User: My target is a bacterial OmpA family protein, possibly a single domain of it. What is the site like where this 67-residue minibinder sits?

Target: MIVQQKGRIEALDSALKKKLLERVEELEKYASDFFGRLREVFANNPDIKVVGDRFVFQSEVLFASGEATLSAAGGGDLDKFAAVYRQLASRLPADLPVIIEVQGHTDRVPVRGRFPSNWELSTARAQQVVNYLIQQGIPPERLAAVGMAEYHPIDPADNAEAYRRNRRIELKITSR

Starting binder: MLALIQELAKEAEEAYEEKQRLARRRRRRRRRRSSSESEEDFEIDEQIFVLKLRIIYLRSLIRKAEQ

Computed backbone of the complex, before any changes:
Amino acid sequence: MIVQQKGRIEALDSALKKKLLERVEELEKYASDFFGRLREVFANNPDIKVVGDRFVFQSEVLFASGEATLSAAGGGDLDKFAAVYRQLASRLPADLPVIIEVQGHTDRVPVRGRFPSNWELSTARAQQVVNYLIQQGIPPERLAAVGMAEYHPIDPADNAEAYRRNRRIELKITSR
Amino acid sequence: MLALIQELAKEAEEAYEEKQRLARRRRRRRRRRSSSESEEDFEIDEQIFVLKLRIIYLRSLIRKAEQ
């Protein structure tokens, strides 16, 4: 009696664990396909870097110096990202709280002209990218815009090449 | 069931942080990369991305169970 009930409890536990792991595996295959597709699309594009769960676009490709208006080339690169999203979007569960956080980053050089600081510049740039991605078919509920100014450099060195790397938009995969 | 999900989430979070540390170390050391080193970097980055989605999923299950 007790041995038979223990065996049934163990079998049910194993079945639930197996079902959980199958769901995880399905999501991971989606993630791997999405990542692999982006790698293929951007394989020959030096302006786009994949860094873990972030996709990095250099600001000089997306925008003119000190401006938040997207260039034609910048639009083209974002189109490629949006196309991969659209190709795989139906496989992402609608109730999974995944978002693409669009982060604007600057170097430490004070901004001149229209924007009072790198806070306004980086935020406006992130907002412009979000607006563009919505136009290209990414649901608004999957997006957020964040300005980070100069305070989160990926290269803290005080030279021109470091500053170029720090002037960027990051598309970061995260959750609400 | 919840305890299992919590343990899997903890393991995924630890693996995520370990892979992030590995990726940062590799970026600091490279001057020139061979094609095999570049492929390894992409594989590490893919693992980080996959772990991120796993974490998001498992945390969403924990949140639903705690309601």
């Amino acid at each position: 009696m007790i041995v038979q009930q223990k065996g049934r409890i163990e079998a049910l536990d194993s079945a639930l664990k197996k079902k959980l792991l199958e769901r995880v595996e399905e999501l991971e295959k989606y993630a791997s396909d999405f990542f692999g597709r982006l790698r293929e699309v951007f394989a020959n594009n030096p302006d786009i870097k994949v860094v873990g769960d972030r996709f990095v676009f250099q600001s000089e490709v997306l925008f003119a110096s000190g401006e938040a208006t997207l260039s034609a080339a910048g639009g083209g690169d974002l189109d490629k990202f949006a196309a991969v999203y659209r190709q795989l979007a139906s496989r992402l569960p609608a109730d999974l709280p995944v978002i693409i956080e669009v982060q604007g980053h600057t170097d430490r050089v004070p901004v001149r002209g229209r924007f009072p600081s790198n806070w306004e510049l980086s935020t406006a740039r992130a907002q412009q990218v979000v607006n563009y991605l919505i136009q290209q078919g990414i649901p608004p509920e999957r997006l957020a815009a964040v300005g980070m100014a100069e305070y989160h450099p990926i290269d803290p060195a005080d030279n021109a090449e470091a500053y170029r790397r720090n002037r960027r938009i990051e598309l970061k995969i995260t959750s609400r | 069931m919840l305890a299992l999900i919590q343990e899997l989430a903890k393991e995924a979070e630890e693996a995520y942080e370990e892979k992030q540390r590995l990726a940062r170390r590799r970026r600091r050391r490279r001057r020139r990369r061979s094609s095999s080193e570049s492929e390894e970097d992409f594989e590490i980055d893919e693992q980080i991305f996959v772990l991120k989605l796993r974490i998001i999923y498992l945390r969403s299950l924990i949140r639903k169970a705690e309601q």

Reply: The site spans helices, strands and loops, with nonpolar patches bordered by charged residues. The binder's second helix makes most of the contacts, supported by its first. All structures and effects on binding discussed here are predictions and may be mistaken.

User: Call the best design so far the parent, and compare each candidate with it. What does L4->E do?

Reply: Predicted binding is unchanged, so the parent stays. In the first helix, L4 rests against the target's K17 and L20. Glutamate gives up both and sits near the similarly charged target D13, which suggests that this packing contributes little.

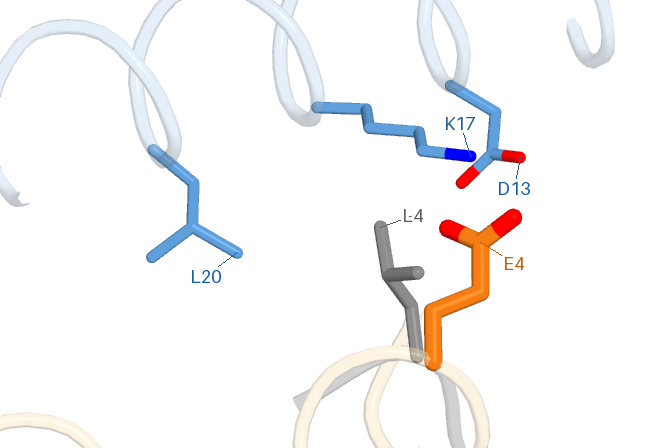
L4->E, with the old side chain in gray, the new in orange, and target D13, K17 and L20 in blue. Throughout, dashed lines are the polar contacts of just the one model drawn; only those that persist from model to model count as bonds in the text.

User: What about L58->M, in the second helix?

Reply: It makes no real difference to predicted binding and is not kept. Leucine only grazes target L20 and V24, whereas the longer, flexible methionine settles against L20, with no evident benefit.

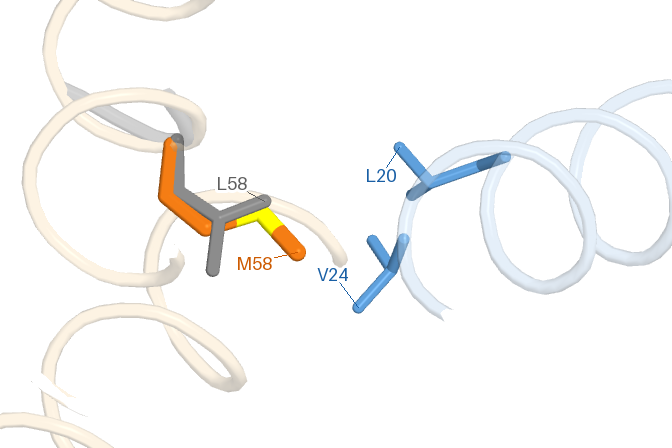
L58->M beside target L20 and V24.

User: And V50->K, in the same helix?

Reply: Predicted binding holds steady, and valine stays. It lies against target E28, A31 and S32. Lysine keeps the E28 contact and hydrogen-bonds to S32, while binder F49 loses touch with target F55. The new polar contact may offset the lost packing.

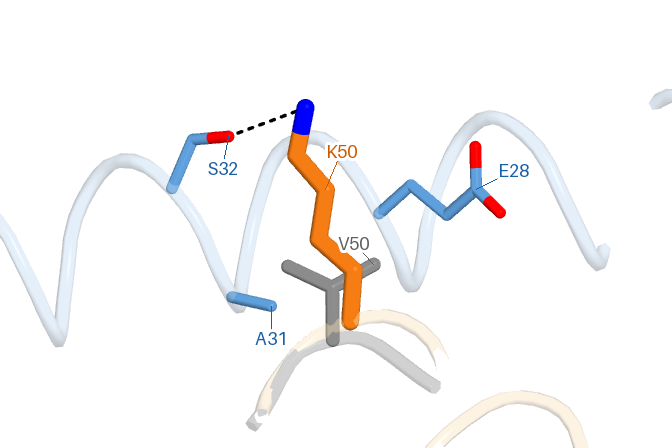
V50->K with target E28, A31 and S32.

User: How does R27->I fare in the first helix?

Reply: This candidate matches the parent in predicted binding and is set aside. Isoleucine retains arginine's contact with target V51, adds I154, and forms a backbone hydrogen bond to R165. Binder Q20 also gains a hydrogen bond to target D53, and binder R30 a salt bridge to target D155. More contacts do not necessarily make a better design.

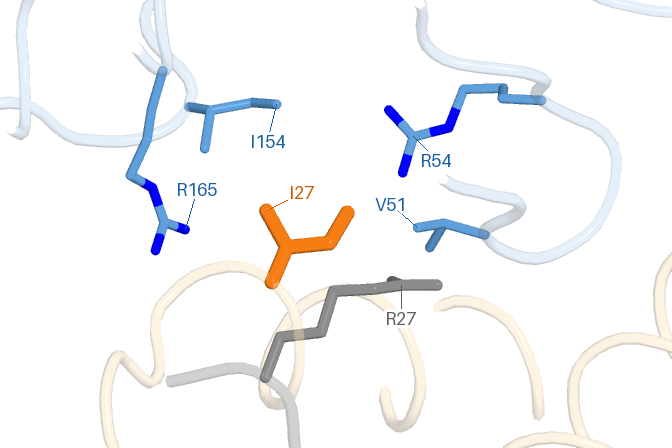
R27->I, with the old binder laid onto the new pose, near target V51, R54, I154 and R165.

User: What happens with I56->Q?

Reply: It is predicted to diminish binding, so isoleucine stays. From the second helix, I56 nestles among target L96, P97, V98, T174 and S175. Glutamine holds only the last two, probably because its polar amide suits the nonpolar part of this patch poorly.

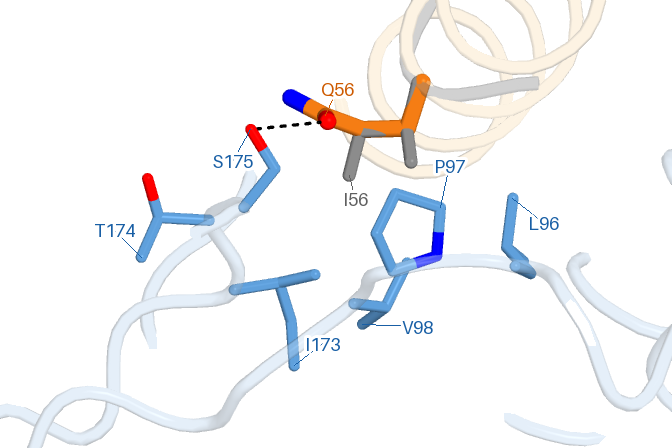
I56->Q among target L96, P97, V98, I173, T174 and S175.

User: And I48->F?

Reply: Predicted binding is greatly reduced, and the substitution is dropped. I48, in the second helix, meets the target loop at G52 and D53. Phenylalanine touches only G52, and binder Y16 and F49 both stop packing against D53. The ring may be too bulky to let its neighbours sit closely around this loop.

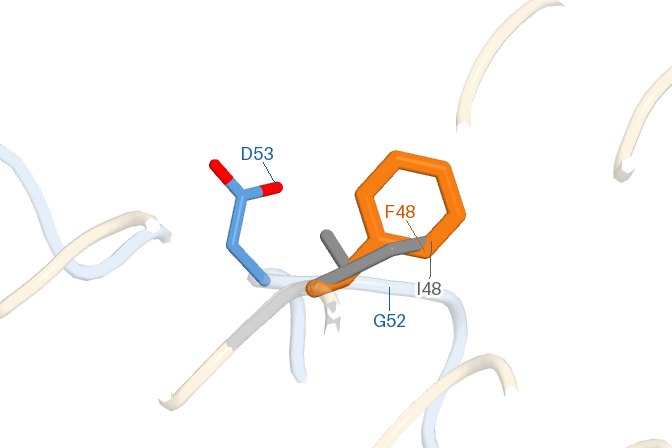
I48->F at target G52 and D53.

User: What does D45->F do, one turn earlier?

Reply: It is predicted to diminish binding sharply, so aspartate stays. D45 touches target F35, V51 and G52 and hydrogen-bonds to the G52 backbone. Phenylalanine spreads across target F35, V50 and G52 through F55, but cannot make that bond. Binder Y16 and F49 also lose their packing against target D53, and F49 against F55. The ring seems to gain its contacts at the expense of more useful ones.

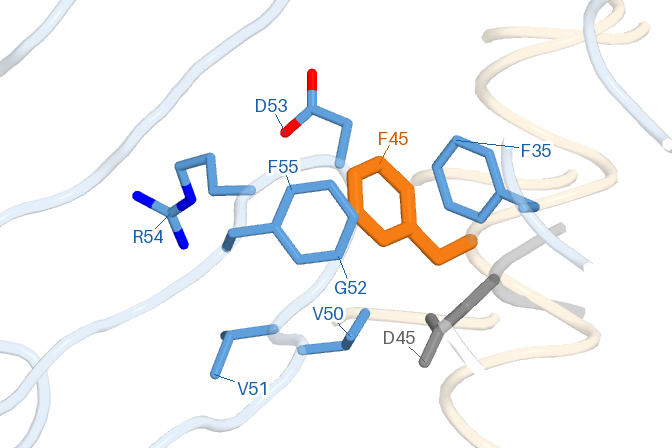
D45->F with target F35 and the stretch from V50 to F55.

User: How about S60->H?

Reply: Predicted binding is improved, and this candidate becomes the parent. Serine, late in the second helix, touches only target P97. Histidine lies along D95, L96 and P97 and hydrogen-bonds to both the side chain and backbone of D95. Its larger polar ring plausibly anchors this target loop, outweighing the contact binder I56 loses with P97.

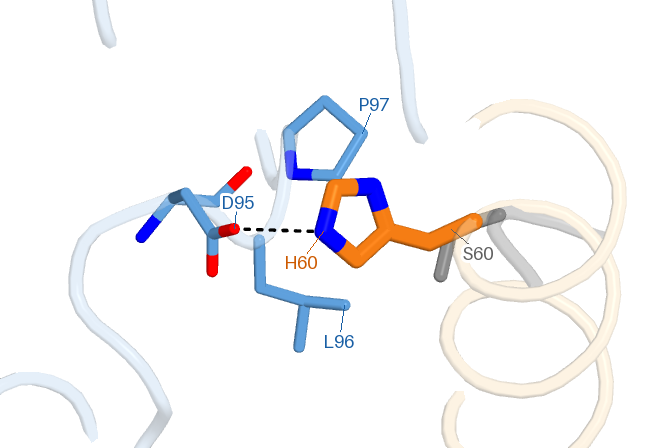
S60->H beside target D95, L96 and P97.

User: With H60 in place, what does R54->F do?

Reply: Predicted binding is reduced, so arginine remains. Binder R54, in the second helix, touches target V24 and forms a salt bridge with E28. Phenylalanine meets V24 and L27 but cannot pair with the charge. The pose shifts, with binder M1 and L4 losing target L20, and L4 also losing K17. The salt bridge may help hold the binder in position.

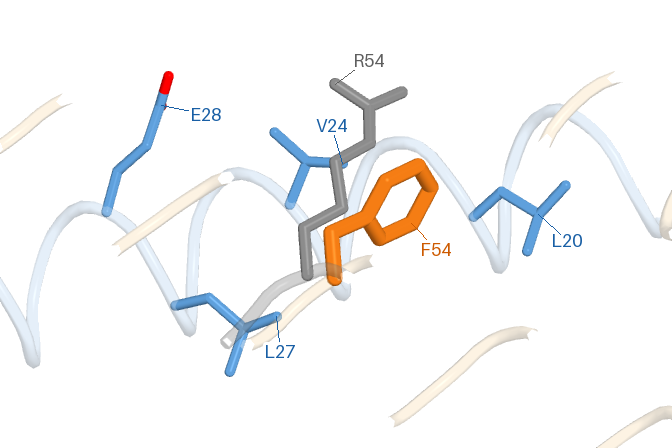
R54->F near target L20, V24, L27 and E28.

User: And Y57->N, a turn further along?

Reply: This substitution is predicted to diminish binding and is not kept. Tyrosine covers target V24, L27 and L96. Asparagine loses V24, and binder M1 comes away from target L20. A small amide is probably a poor cover for this nonpolar surface.

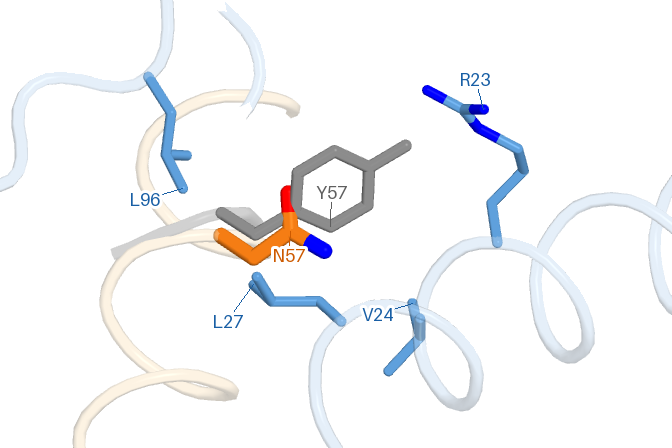
Y57->N with target R23, V24, L27 and L96.

User: What about the charge reversal E46->K?

Reply: It leaves predicted binding about the same, and glutamate stays. In the second helix, E46 hydrogen-bonds to target S32 and leans on F35. Lysine touches both without the bond, so neither that bond nor the negative charge appears essential.

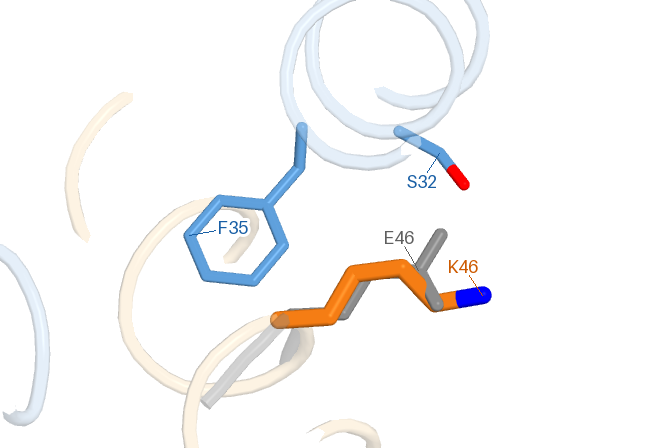
E46->K beside target S32 and F35.

User: How does F42->V fare?

Reply: It is predicted to boost binding, giving a new parent with both V42 and H60. Early in the second helix, phenylalanine touches target F35 and R39, while valine touches only R39. Binder E37 gains a salt bridge to R39, and binder M1 loses target L20. The smaller side chain may leave room for the charge pair, though the contacts do not establish the cause.

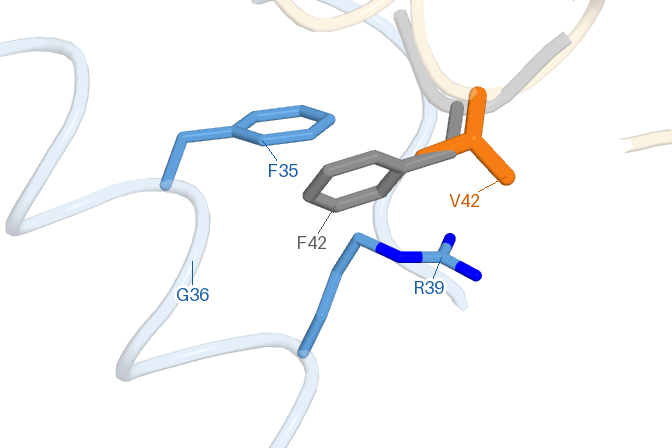
F42->V near target F35, G36 and R39.

User: What does Y57->F do to this parent?

Reply: Predicted binding is essentially unchanged, so tyrosine stays. Both rings contact target R23, V24, L27 and L96, although binder V50 loses target A31. Taken with the asparagine result, this suggests that the ring matters more than its hydroxyl.

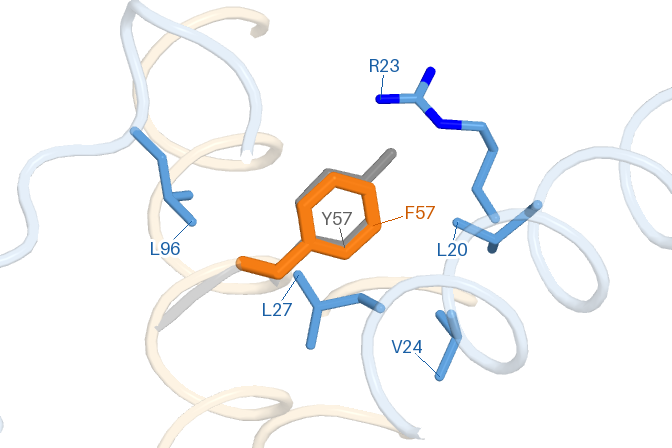
Y57->F among target L20, R23, V24, L27 and L96.

User: And M1->L, at the binder's N-terminus?

Reply: No appreciable change in binding is predicted, and the parent stands. Leucine keeps methionine's contact with target L16 and adds K17, while binder I5 reaches target L20. As at position 4, packing at this end seems to count for little.

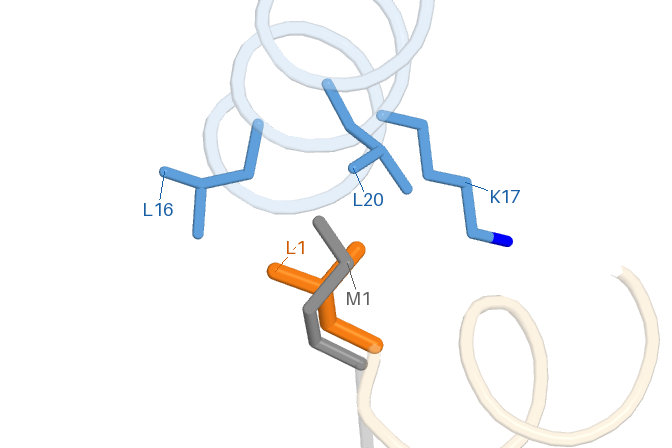
M1->L with target L16, K17 and L20.

User: What happens with I48->V?

Reply: Predicted binding stays level, and isoleucine is retained. In this parent I48 touches only target G52, as does valine. Binder D45 loses its hydrogen bond to the G52 backbone, so losing that bond alone probably does not explain the D45->F result.

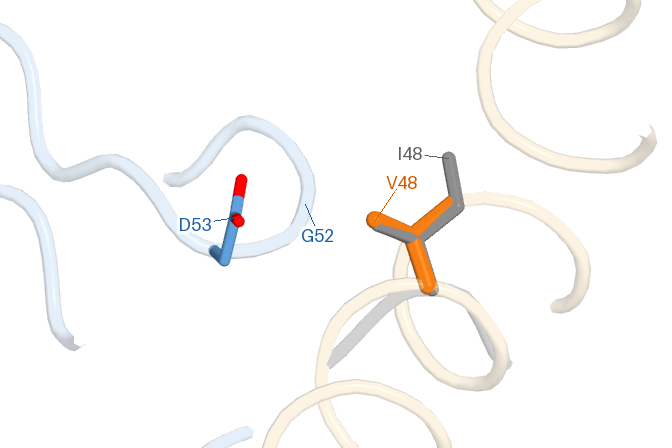
I48->V beside target G52 and D53.

User: And I48->T?

Reply: Threonine is predicted to diminish binding and is not adopted. It keeps target G52 and adds D53, but binder K52 loses its salt bridge to D53. Since threonine is about the size of valine, its hydroxyl is the likely cause, perhaps by disturbing the polar contacts around the loop.

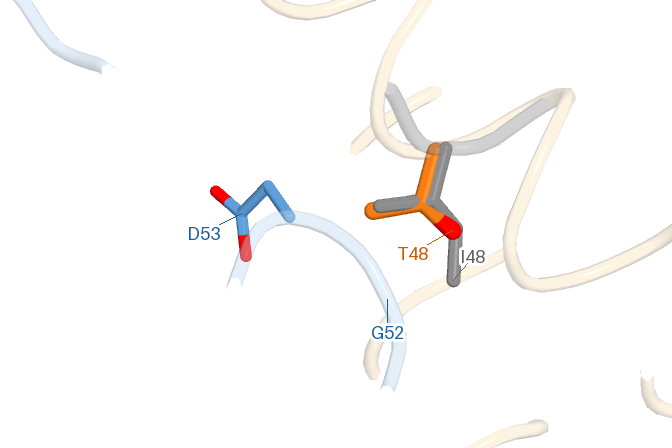
I48->T at target G52 and D53.

User: How about R63->Y, near the end of the second helix?

Reply: Predicted binding is reduced, so arginine stays. It only brushes target P97 and R176, and tyrosine finds no lasting contact. Binder I56 gains target V98, but binder L53 loses target L92 and binder H60 no longer packs against target D95. The effect may therefore be indirect.

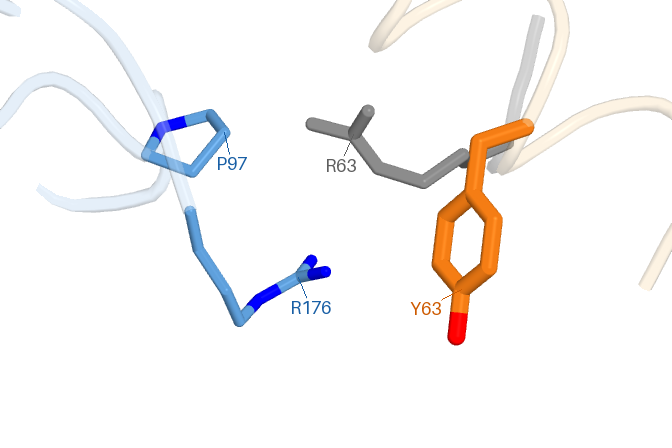
R63->Y near target P97 and R176.

User: What does E37->M do, in the loop between the helices?

Reply: It leaves predicted binding unchanged, and glutamate remains. Methionine gives up the salt bridge to target R39 and makes no stable contact in its place. That casts doubt on the bridge as the reason for the gain from F42->V.

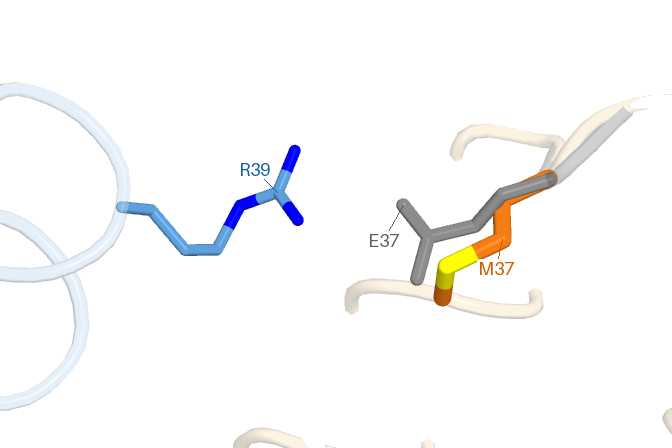
E37->M with target R39.

User: Which design is best overall?

Reply: It is the one carrying S60->H and F42->V. Its predicted binding is greatly improved over the start, and its interface is modelled with confidence.

Final binder: MLALIQELAKEAEEAYEEKQRLARRRRRRRRRRSSSESEEDVEIDEQIFVLKLRIIYLRHLIRKAEQ

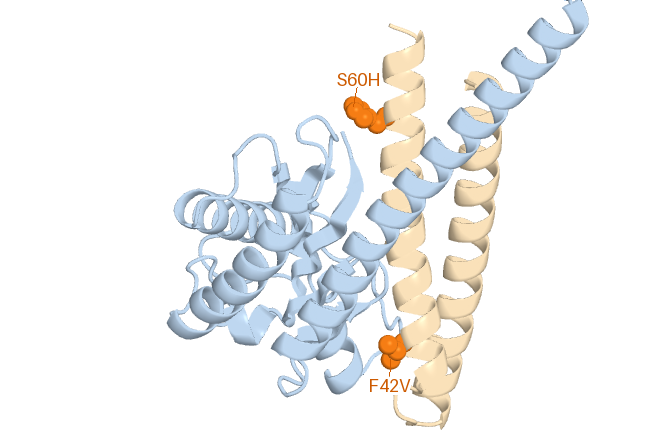
The final complex, with the target in pale blue, the binder in pale orange, and the side chains from F42->V and S60->H as orange spheres.

User: What does this target want from a binder?

Reply: The predictions favor a helix with a nonpolar core flanked by polar anchors. In that core, binder position 56 suits a nonpolar side chain such as isoleucine, and position 57 an aromatic ring over target V24, L27 and L96. Binder F49 and L53 also sit in the core, though no substitution tests them. Against the target's G52 loop, binder position 48 favors isoleucine or valine, and position 45 favors aspartate over a large ring.

Around the core, the favored binder residues are histidine at 60, hydrogen-bonded to target D95, arginine at 54, paired with target E28, and valine rather than phenylalanine at 42. Positions 1, 4, 27, 37, 46, 50 and 58 tolerate the substitutions tried without benefiting from them.

Above all, the predictions argue against phenylalanine at binder position 45 or 48. They also disfavor threonine at 48, polar amides at 56 and 57, and aromatic replacements for the arginines at 54 and 63.